The target is the thiamine biosynthesis protein ThiS, from bacteria.

Target sequence: MAGSSAGGLPAGPGFATFSAMAATIAIEVNGERREVPAPATVADLLARIGLDPRKVAVERNLEIVPRSTYATTALAAGDRLEIVHFIGGG

The starting binder, a nanobody: QVQLVESGGGSVQAGGSLRLSCAASGYTSSIKWYGWFRQAPGKEREGVAALLVRSGRAYYADSVKGRFTVSLDNAKNTVYLQMNSLKPEDTALYYCAATNRPIIRIFDPSSYDYWGQGTQVTVSA

In silico complex, binder last:
């Protein structure tokens, strides 16, 4: 189970919701620390930022992430991403 | 604050080369990105090249990829734009830009806080 000490109220009887499901991982995007919910893919990150995946280039830990793999490339704590958007006005 | 001064513009025939320089001064150690932009008469300012200082990674607009190269001399705080195989369509006022913010939209002029005055490049047929 991911991190366990954050405060969250359990649901009523029969629903055991732990704050562990609110766990985040810390990553860097263009040199800036971000916390994202875990688990997450590159595609999830792009959607959270509000970026069209057809209009960006992504590198993860100095390696190109092919666009076709955004939905299956899992993020891990400590990942360093470089994300650039080439079209202004977005 | 940061000041940017471009130089190296001029007139050249198609197929020729020019190298633009952008000397940065002031609080340059905090700069995260440099960008080169250009604006032709009657057109919107467009991003041409950008360089992430931390990694040295360079990015280019499709219209210049393979012909232009951006580089940084950290010791001189000077960014260069080497422009080869110039075309009349490259005629524009070229601007150096910089920011100390972590940005994503690298060819959006609003991403950059500091701007030079521009240097003219004219490419004749």
């Amino acid at each position: 189970m991911a991190g366990s000490s954050a405060g969250g109220l359990p649901a009523g009887p029969g629903f055991a919701t732990f704050s562990a499901m609110a766990a985040t991982i810390a990553i860097e995007v263009n040199g800036e620390r971000r916390e994202v919910p875990a688990p997450a893919t590159v595609a999830d990150l792009l959607a959270r930022i509000g970026l069209d995946p057809r209009k960006v280039a992504v590198e993860r830990n100095l390696e190109i992430v092919p666009r076709s793999t955004y939905a299956t490339t899992a993020l891990a704590a400590g990942d360093r991403l470089e994300i650039v958007h080439f079209i202004g006005g977005g | 604050q940061v000041q940017l001064v471009e130089s190296g513009g001029g007139s050249v025939q198609a197929g020729g080369s020019l190298r633009l320089s952008c000397a940065a001064s002031g609080y340059t150690s905090s700069i995260k990105w440099y960008g080169w932009f250009r604006q032709a008469p009657g057109k919107e300012r467009e991003g041409v090249a950008a360089l992430l200082v931390r990694s040295g990674r360079a990015y280019y607009a499709d219209s210049v990829k393979g012909r232009f190269t951006v580089s940084l001399d950290n010791a001189k705080n000077t960014v260069y734009l080497q422009m080869n195989s110039l075309k009349p369509e490259d005629t524009a006022l070229y601007y150096c830009a910089a920011t100390n913010r972590p940005i994503i939209r690298i060819f959006d002029p609003s991403s950059y806080d500091y701007w030079g005055q521009g240097t003219q490049v004219t490419v004749s047929a």

Both the structures and the outcomes described here were computed, by predicting each complex and scoring its interface, and none of them was measured.

The first variant took the starting design as its template and carried one substitution, Arg105→Tyr, in CDR3. The arginine had lain against the target's His85. Here, Arg105→Tyr raised predicted binding, by a clear but not dramatic margin, and the variant became the new template. Tyr105 still covered His85 and also reached the target's Leu51, while the neighboring Ile104 gave up its contacts with the target's Ile49 and Ile83. An aromatic ring probably suits this patch better than a charged, flexible chain.

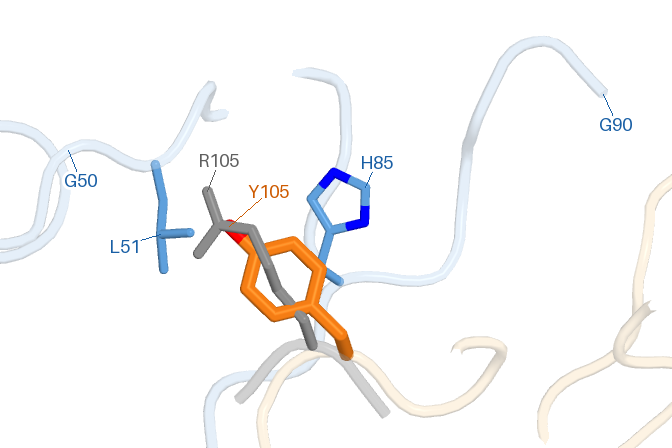
Arg105→Tyr with the target's Gly50, Leu51, His85 and Gly90; the old side chain is gray, the new one orange and the target's residues blue. Dashes in these pictures mark polar contacts in a single prediction; some don't hold up in repeat predictions, and the text doesn't count them.

Next came a pair: Arg54→Thr in CDR2 and Ile104→Val in CDR3. Arg54 had formed a salt bridge with the target's Glu82, though it also sat near the like-charged Arg80. Ile104 had nestled against the target's Leu51 and Val84, its backbone hydrogen-bonded to that of His85. Grafting the pair onto the template was predicted to loosen its grip on the target severely, so the template stayed as it was. The model found no reliable placement for this variant, so its new contacts can't be read. Valine is smaller than isoleucine and may have filled the space less well, but the loss of Arg54's charge could matter just as much.

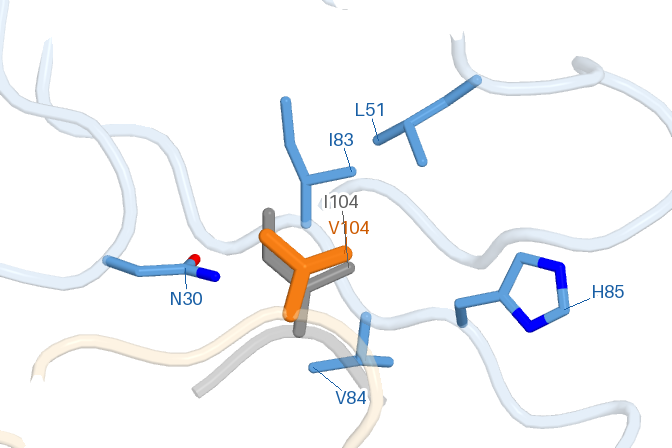
Ile104→Val with the target's Asn30, Leu51, Ile83, Val84 and His85.

Another pair touched the same two loops: Leu52→Asn in CDR2 and Ile104→Leu in CDR3. Leu52 had rested its greasy side chain on the target's acidic Glu82, and Ile104 held the position just described. With both substitutions, the binder may well bind the target far more avidly, according to the prediction, and this variant became the template. Asn52 hydrogen-bonded to the target's Glu59 and Glu82. Leu104 touched Leu51, Ile83, Val84 and His85 and kept its backbone hydrogen bond. Nearby, Ser55 gained a hydrogen bond to Glu59, although Arg57 lost its salt bridge there. A polar amide is likely a better partner for two acids than leucine was, but the pair can't be split to say which change did more.

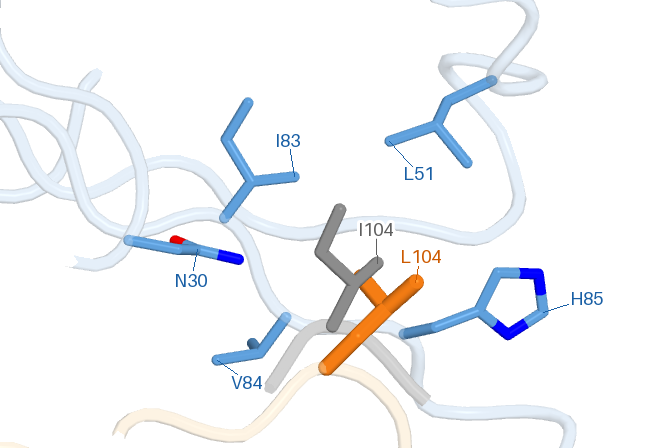
Ile104→Leu with the target's Asn30, Leu51, Ile83, Val84 and His85.

The following variant combined Lys32→His in CDR1 with Phe107→Asp in CDR3. Lys32 had made no lasting contact with the target, while Phe107 had stacked against the target's Phe86. Introduced into this binder, the two substitutions were a predicted improvement for binding, a plain one, and both were carried forward. His32 now lay against Glu82 and hydrogen-bonded to it. Asp107 touched Phe86 and Ile87, and its side chain hydrogen-bonded to the backbone of Ile87 and Gly88. The binder's Ala61 and Asp62 also came into contact with this edge. A short acid that can pair with exposed backbone may be worth more here than another ring, though His32 could share the credit.

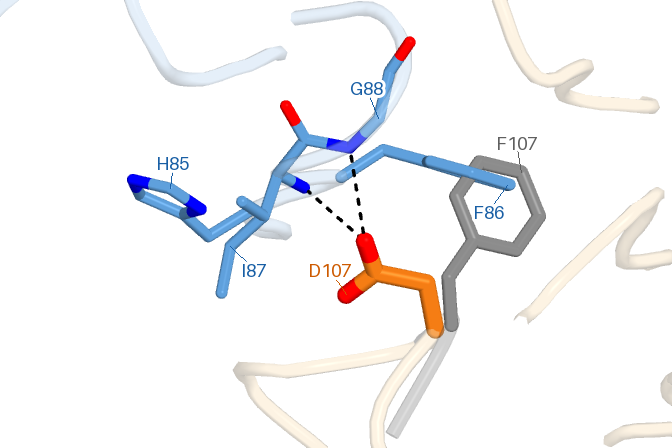
Phe107→Asp with the target's His85, Phe86, Ile87 and Gly88.

One position further along CDR3, Asp108→Ser was tried alone. Asp108 had no steady contact with the target. The substitution likely left complex formation unaffected, by the model's estimate, and the template was kept. Ser108 made no steady contact either, which fits a residue whose charge isn't being used at the interface.

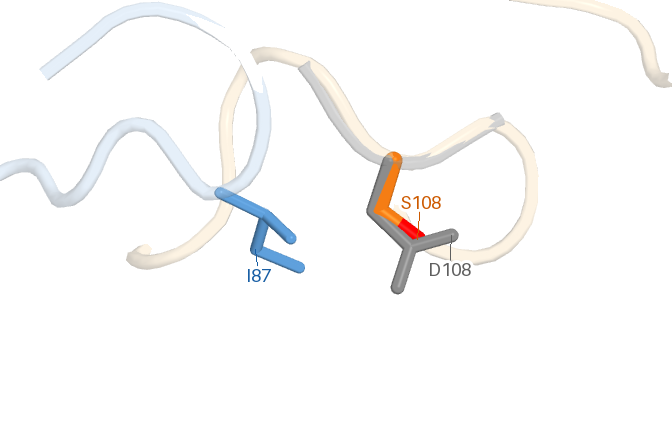
Asp108→Ser with the target's Ile87.

Then Ala50→Pro, in CDR2, was paired with Pro102→Leu, in CDR3. Ala50 had only grazed the target's Phe86, and Pro102 had sat against the target's Asn30. Here, the pair lowered predicted binding, and the template didn't change. Pro50 had no steady contact. Leu102 kept Asn30 and added Glu82, but Ala61 came away from Phe86 and Asp62 lost its backbone hydrogen bond with Gly88. The extra contact set a greasy side chain against an acid, which probably earns little.

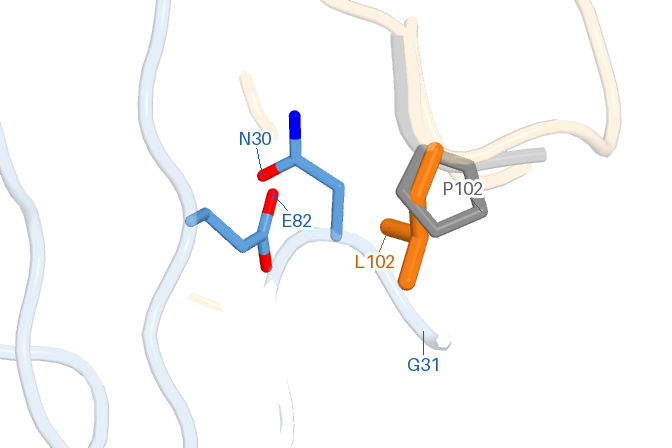
Pro102→Leu with the target's Asn30, Gly31 and Glu82.

The next pair put back two side chains from the starting design: Asn52→Leu and Asp107→Phe. Asn52 had been hydrogen-bonded to Glu59 and Glu82, and Asp107 to the backbone of Ile87 and Gly88. Grafting this pair onto the template was predicted to loosen its grip on the target, and neither substitution was kept. Leu52 merely leaned on Glu82, and Phe107 touched only Phe86. Arg57 did regain a salt bridge with Glu59, but that evidently wasn't enough. Losing hydrogen bonds at both positions is the likely reason.

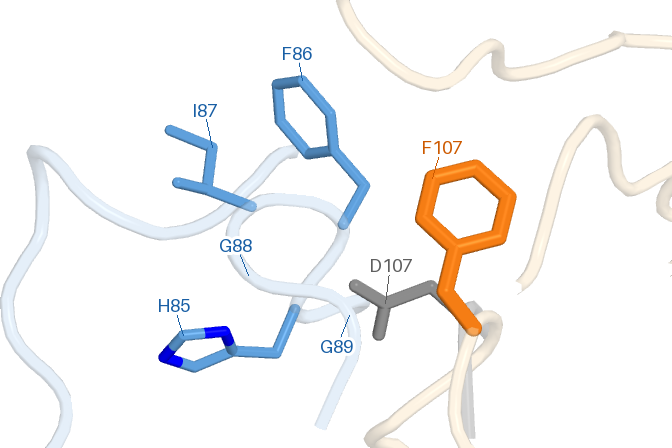
Asp107→Phe with the target's His85, Phe86, Ile87, Gly88 and Gly89.

Three substitutions then arrived together: His32→Arg in CDR1, Ser55→Glu in CDR2 and Leu104→Gln in CDR3. His32 had paired with Glu82; Ser55 had hydrogen-bonded to Glu59 and touched the target's Leu62; Leu104 had been surrounded by Leu51, Ile83, Val84 and His85. With all three in place, the binder may well bind the target far less avidly, the model suggests, and the template stood. The predicted complex was too uncertain for any new contact to be trusted. A polar glutamine in place of Leu104 seems a poor match for such a nonpolar site, but the other two changes may have contributed.

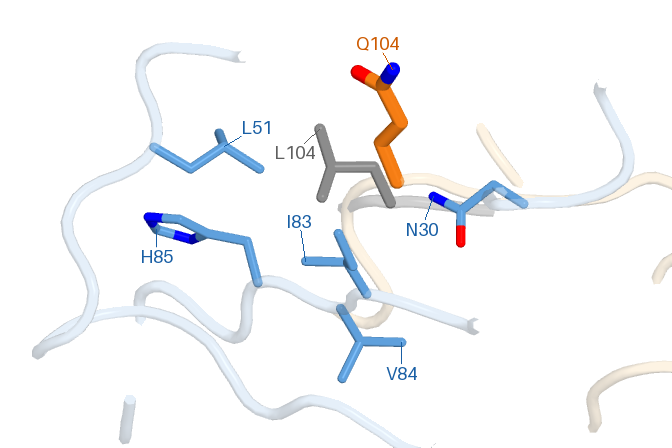
Leu104→Gln, laid onto the earlier design's pose, with the target's Asn30, Leu51, Ile83, Val84 and His85.

Two CDR3 positions changed in the following variant, Tyr105→Asn and Asp107→Tyr. Tyr105 had covered His85, and Asp107 had its usual hold on the backbone of Ile87 and Gly88. Introduced into this binder, the pair was a predicted setback for binding, so the template remained. Asn105 swapped ring contact for a hydrogen bond to His85. Tyr107 lay against Phe86 and Gly89 without the hydrogen bonds of Asp107, and the contacts of Ala61 and Asp62 went too. Aromatic bulk at 107 again seems a weak substitute for the short acid, although the loss of Tyr105 may also count.

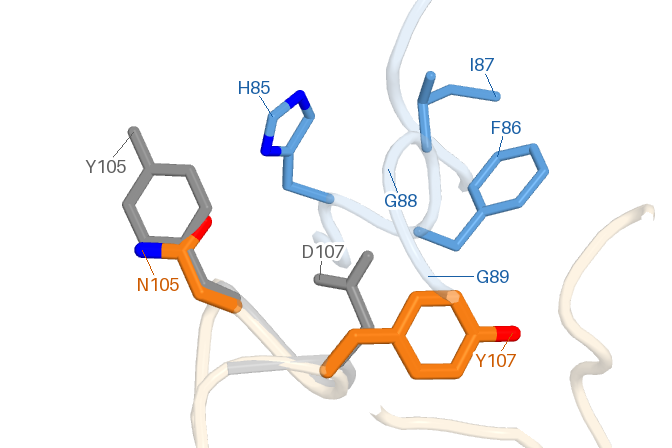
Asp107→Tyr and Tyr105→Asn with the target's His85, Phe86, Ile87, Gly88 and Gly89.

A triple variant trimmed or replaced side chains in two loops: Arg57→Gly in CDR2, and Leu104→Val and Asp107→Leu in CDR3. Arg57 had lain along the target's Glu59 and Ile64, while the other two had the contacts already described. Together these substitutions likely disfavored complex formation, by the prediction, and the template was retained. Gly57 scarcely met its old neighbors. Val104 kept its backbone hydrogen bond but touched only His85, and Leu107 reached only Phe86. Valine is probably too small to fill the space Leu104 occupied, though three changes at once leave the blame shared.

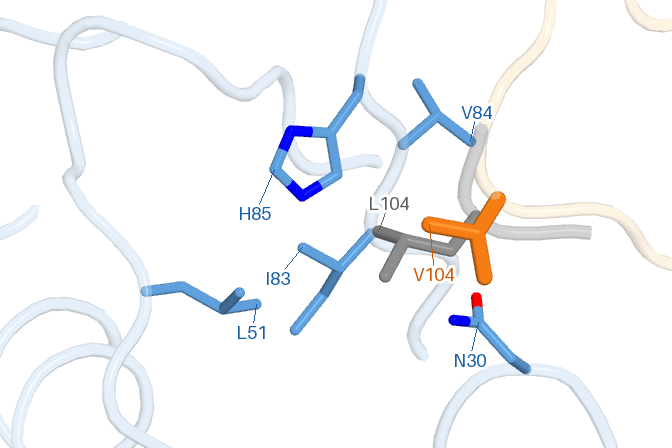
Leu104→Val with the target's Asn30, Leu51, Ile83, Val84 and His85.

Tyr59→Thr in CDR2 was next, alongside Asp107→Glu in CDR3. Tyr59 had been well anchored, touching the target's Ala57, Val84 and Phe86 and hydrogen-bonding to Glu59. The change at 107 kept the charge and lengthened the side chain. Here, the pair sharply lowered predicted binding, and the template held its place. Thr59 kept only Phe86. Glu107 still touched Phe86 and Ile87 but no longer hydrogen-bonded to the backbone there. Threonine lacks the ring that had covered so much nonpolar surface, a likely part of the loss. At 107, negative charge alone appears not to be enough.

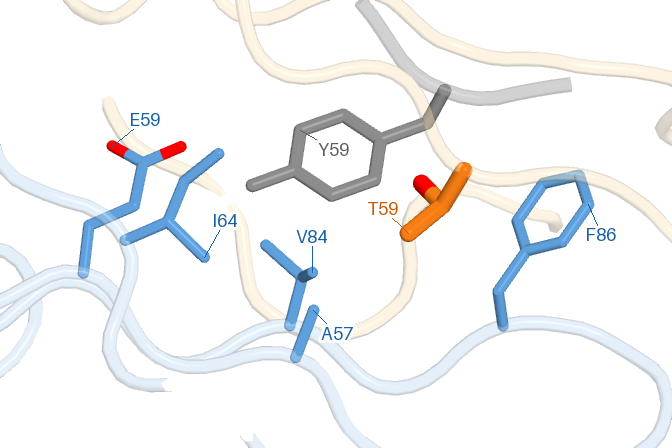
Tyr59→Thr with the target's Ala57, Glu59, Ile64, Val84 and Phe86.

In CDR3, Asn100→Ser was tested by itself, at a position with no steady contact with the target. Grafting it onto the template left the predicted grip on the target essentially unchanged, and it wasn't adopted. Ser100 made no steady contact, and the only loss was the backbone hydrogen bond between Asp62 and the target's Gly88. A small polar residue replaced another in a spot the target doesn't appear to read.

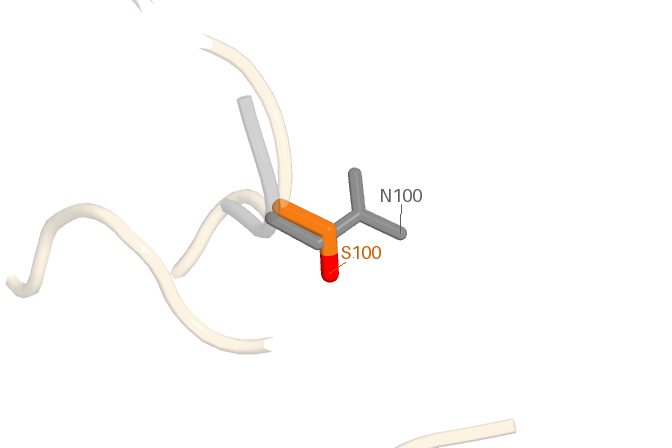
Asn100→Ser, with no target residue close enough to be drawn.

Ser55→Met in CDR2 came with Tyr105→Asn in CDR3. Ser55 had been hydrogen-bonded to Glu59 and in touch with Leu62, and Tyr105 had covered His85. With this pair, the binder may well bind the target far less avidly, as modelled, and the template was left alone. No dependable arrangement of the complex emerged, so the new contacts are unknown. Methionine can't readily replace serine's hydrogen bond to an acid, which may explain part of the drop; the change at 105 may explain some as well.

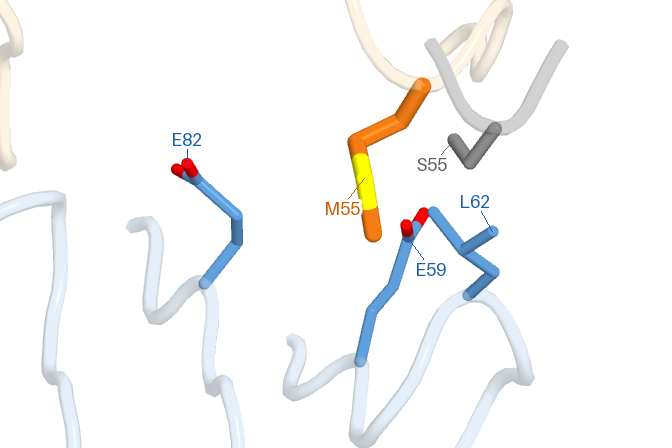
Ser55→Met with the target's Glu59, Leu62 and Glu82.

Position 105 was then changed alone, Tyr105→His, with the tyrosine still resting on His85. Introduced into this binder, the substitution was predicted to be neutral for binding, and the tyrosine stayed. His105 kept the contact with His85, although Asp62 again lost its hydrogen bond with Gly88. Both side chains are aromatic, which may be what this position needs.

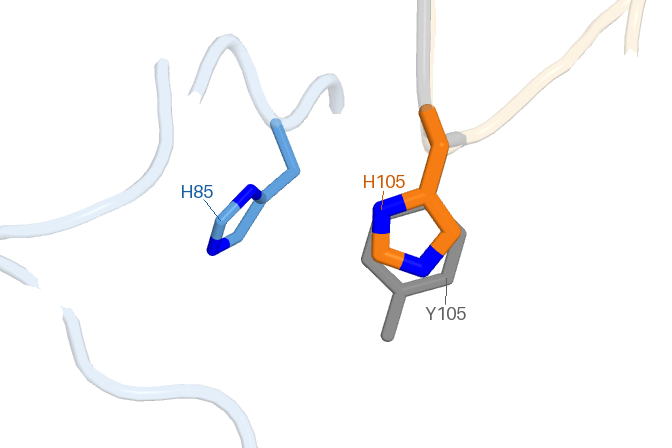
Tyr105→His with the target's His85.

In CDR1, Ile31→Val was also tried alone. Ile31 had no steady contact with the target. The substitution likely left complex formation unaffected, the prediction indicated, and the template carried on without it. Val31 made no steady contact, and the Asp62 hydrogen bond was once more the only one lost. Shortening a side chain that doesn't meet the target would be expected to change little.

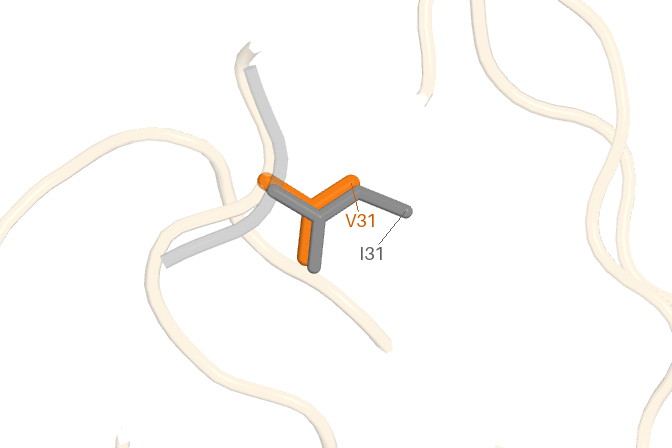
Ile31→Val, with no target residue close enough to be drawn.

That same Ile31→Val returned with two companions, Val53→Thr in CDR2 and Thr99→Val in CDR3. None of the three original residues had a steady contact with the target. Here, the trio raised predicted binding, a plain gain, and the variant became the template. None of the new side chains made a steady contact either. Arg54 was no longer close to the like-charged Arg80, but Asp62 lost its hydrogen bond with Gly88. The contacts don't really explain the gain. Because Ile31→Val had been neutral alone, one or both of the other substitutions, or the combination, probably mattered.

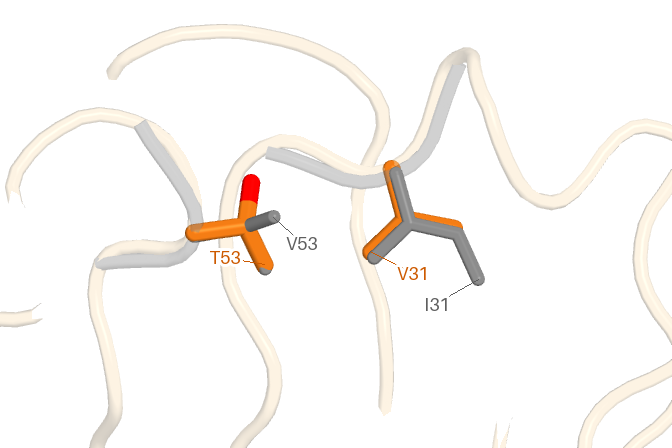
Ile31→Val and Val53→Thr, with no target residue close enough to be drawn.

From this new template, a triple variant changed Trp33→Lys in CDR1, Arg57→Met in CDR2 and Pro102→Val in CDR3. Trp33 had covered Val84, Arg57 had lain along Glu59 and Ile64, and Pro102 had touched Asn30. Grafting all three onto the template was predicted to loosen its grip on the target, and none was kept. Lys33 formed a salt bridge with Glu82, Met57 held the same neighbors as the arginine, and Val102 added Glu82 to Asn30. The new salt bridge may not have repaid the loss of tryptophan's broad nonpolar contact, but the other changes can't be excluded.

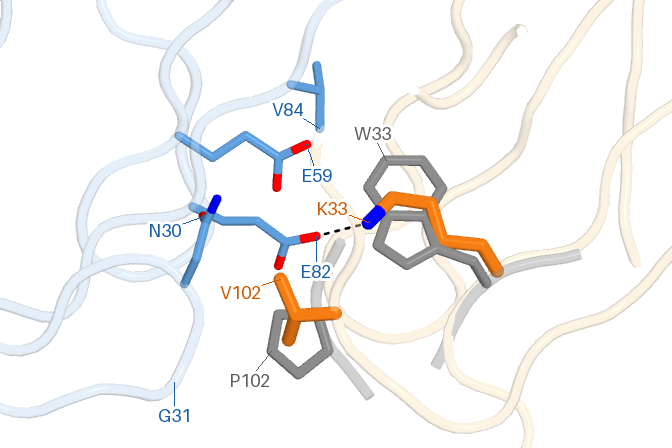
Pro102→Val and Trp33→Lys with the target's Asn30, Gly31, Glu59, Glu82 and Val84.

A single substitution followed in CDR3, Ile106→Phe. Ile106 had touched Val84 and Phe86, with its backbone hydrogen-bonded to that of His85. With Ile106→Phe, the binder may well bind the target less avidly, according to the model, and the isoleucine remained. Phe106 kept both side-chain contacts, and Asp108 gained one with Ile87, but the backbone hydrogen bond was gone and Leu104 came away from Leu51. The bulkier ring probably disturbed the fit of the loop.

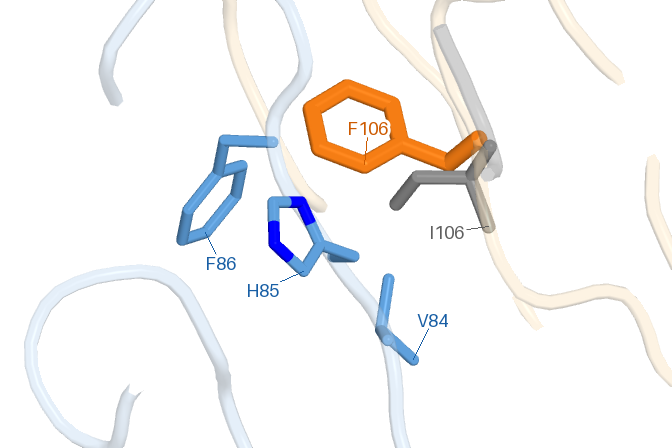
Ile106→Phe with the target's Val84, His85 and Phe86.

The next variant joined Arg57→Ser in CDR2 to Pro102→Ile in CDR3. Arg57 had spanned Glu59 and Ile64, and Pro102 had rested on Asn30. Introduced into this binder, the pair was a predicted setback for binding, and the template was unchanged. Ser57 kept only Ile64, Ile102 touched Asn30 and Glu82, and Leu104 lost Leu51. Serine is too short to do all that arginine did, a probable cause, though the change at 102 may have added to it.

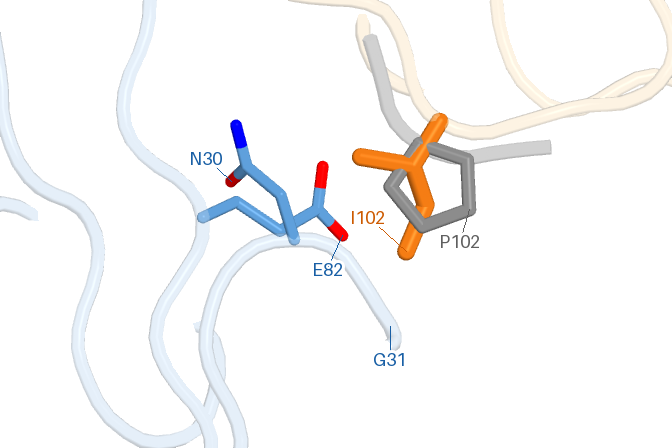
Pro102→Ile with the target's Asn30, Gly31 and Glu82.

The best design overall was therefore the variant that brought in Ile31→Val, Val53→Thr and Thr99→Val on top of the earlier gains. It is predicted to bind far better than the starting design, with a confidently modelled interface.

Final design: QVQLVESGGGSVQAGGSLRLSCAASGYTSSVHWYGWFRQAPGKEREGVAALNTRSGRAYYADSVKGRFTVSLDNAKNTVYLQMNSLKPEDTALYYCAAVNRPILYIDDPSSYDYWGQGTQVTVSA

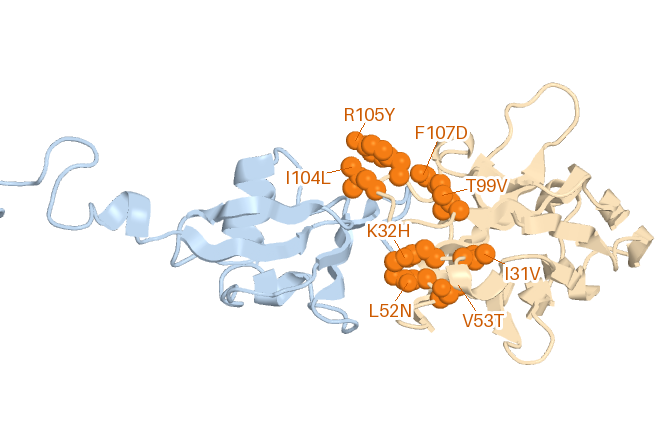
The whole final complex, with the target in pale blue, the binder in pale orange and the side chains that differ from the start as orange spheres.

What the predictions favor is a binder that matches three neighboring features of ThiS. The first is the nonpolar strip around Leu51, Ile83 and Val84, with His85 at its edge. Position 104 wants leucine there: valine and glutamine appeared only in variants that fared worse, always with other changes. Position 106 wants isoleucine, since phenylalanine alone was a setback. Position 105 wants an aromatic side chain, with tyrosine and histidine predicted to be equals. Trp33 and Tyr59 supply further broad contact, and the variants that lost them did worse.

The second feature is the acidic pair, Glu59 and Glu82. Asparagine at 52, histidine at 32 and serine at 55 are all modelled hydrogen-bonding to one or both. Leucine at 52 looks inferior whether it is being replaced or put back, though it was never tested alone. Arginine at 57 is also worth keeping, as glycine, methionine and serine each appeared in losing combinations.

The third is the exposed backbone at Ile87, sometimes joined by Gly88. Aspartate at 107 suits it. Phenylalanine, tyrosine, leucine and even glutamate all lost its hydrogen bonds and came with weaker predictions, though always alongside another substitution.

Several things are best avoided: shrinking or polarizing position 104, adding bulk at 106, and swapping Pro102 for a larger greasy residue, which gained contact with Glu82 each time without any predicted benefit. The backbone hydrogen bond from Asp62 deserves little weight, since it vanished in neutral and improved variants alike. Finally, positions without target contact were usually neutral when changed alone, yet the trio at 31, 53 and 99 helped for reasons the contacts don't reveal, so such positions are worth testing but hard to reason about.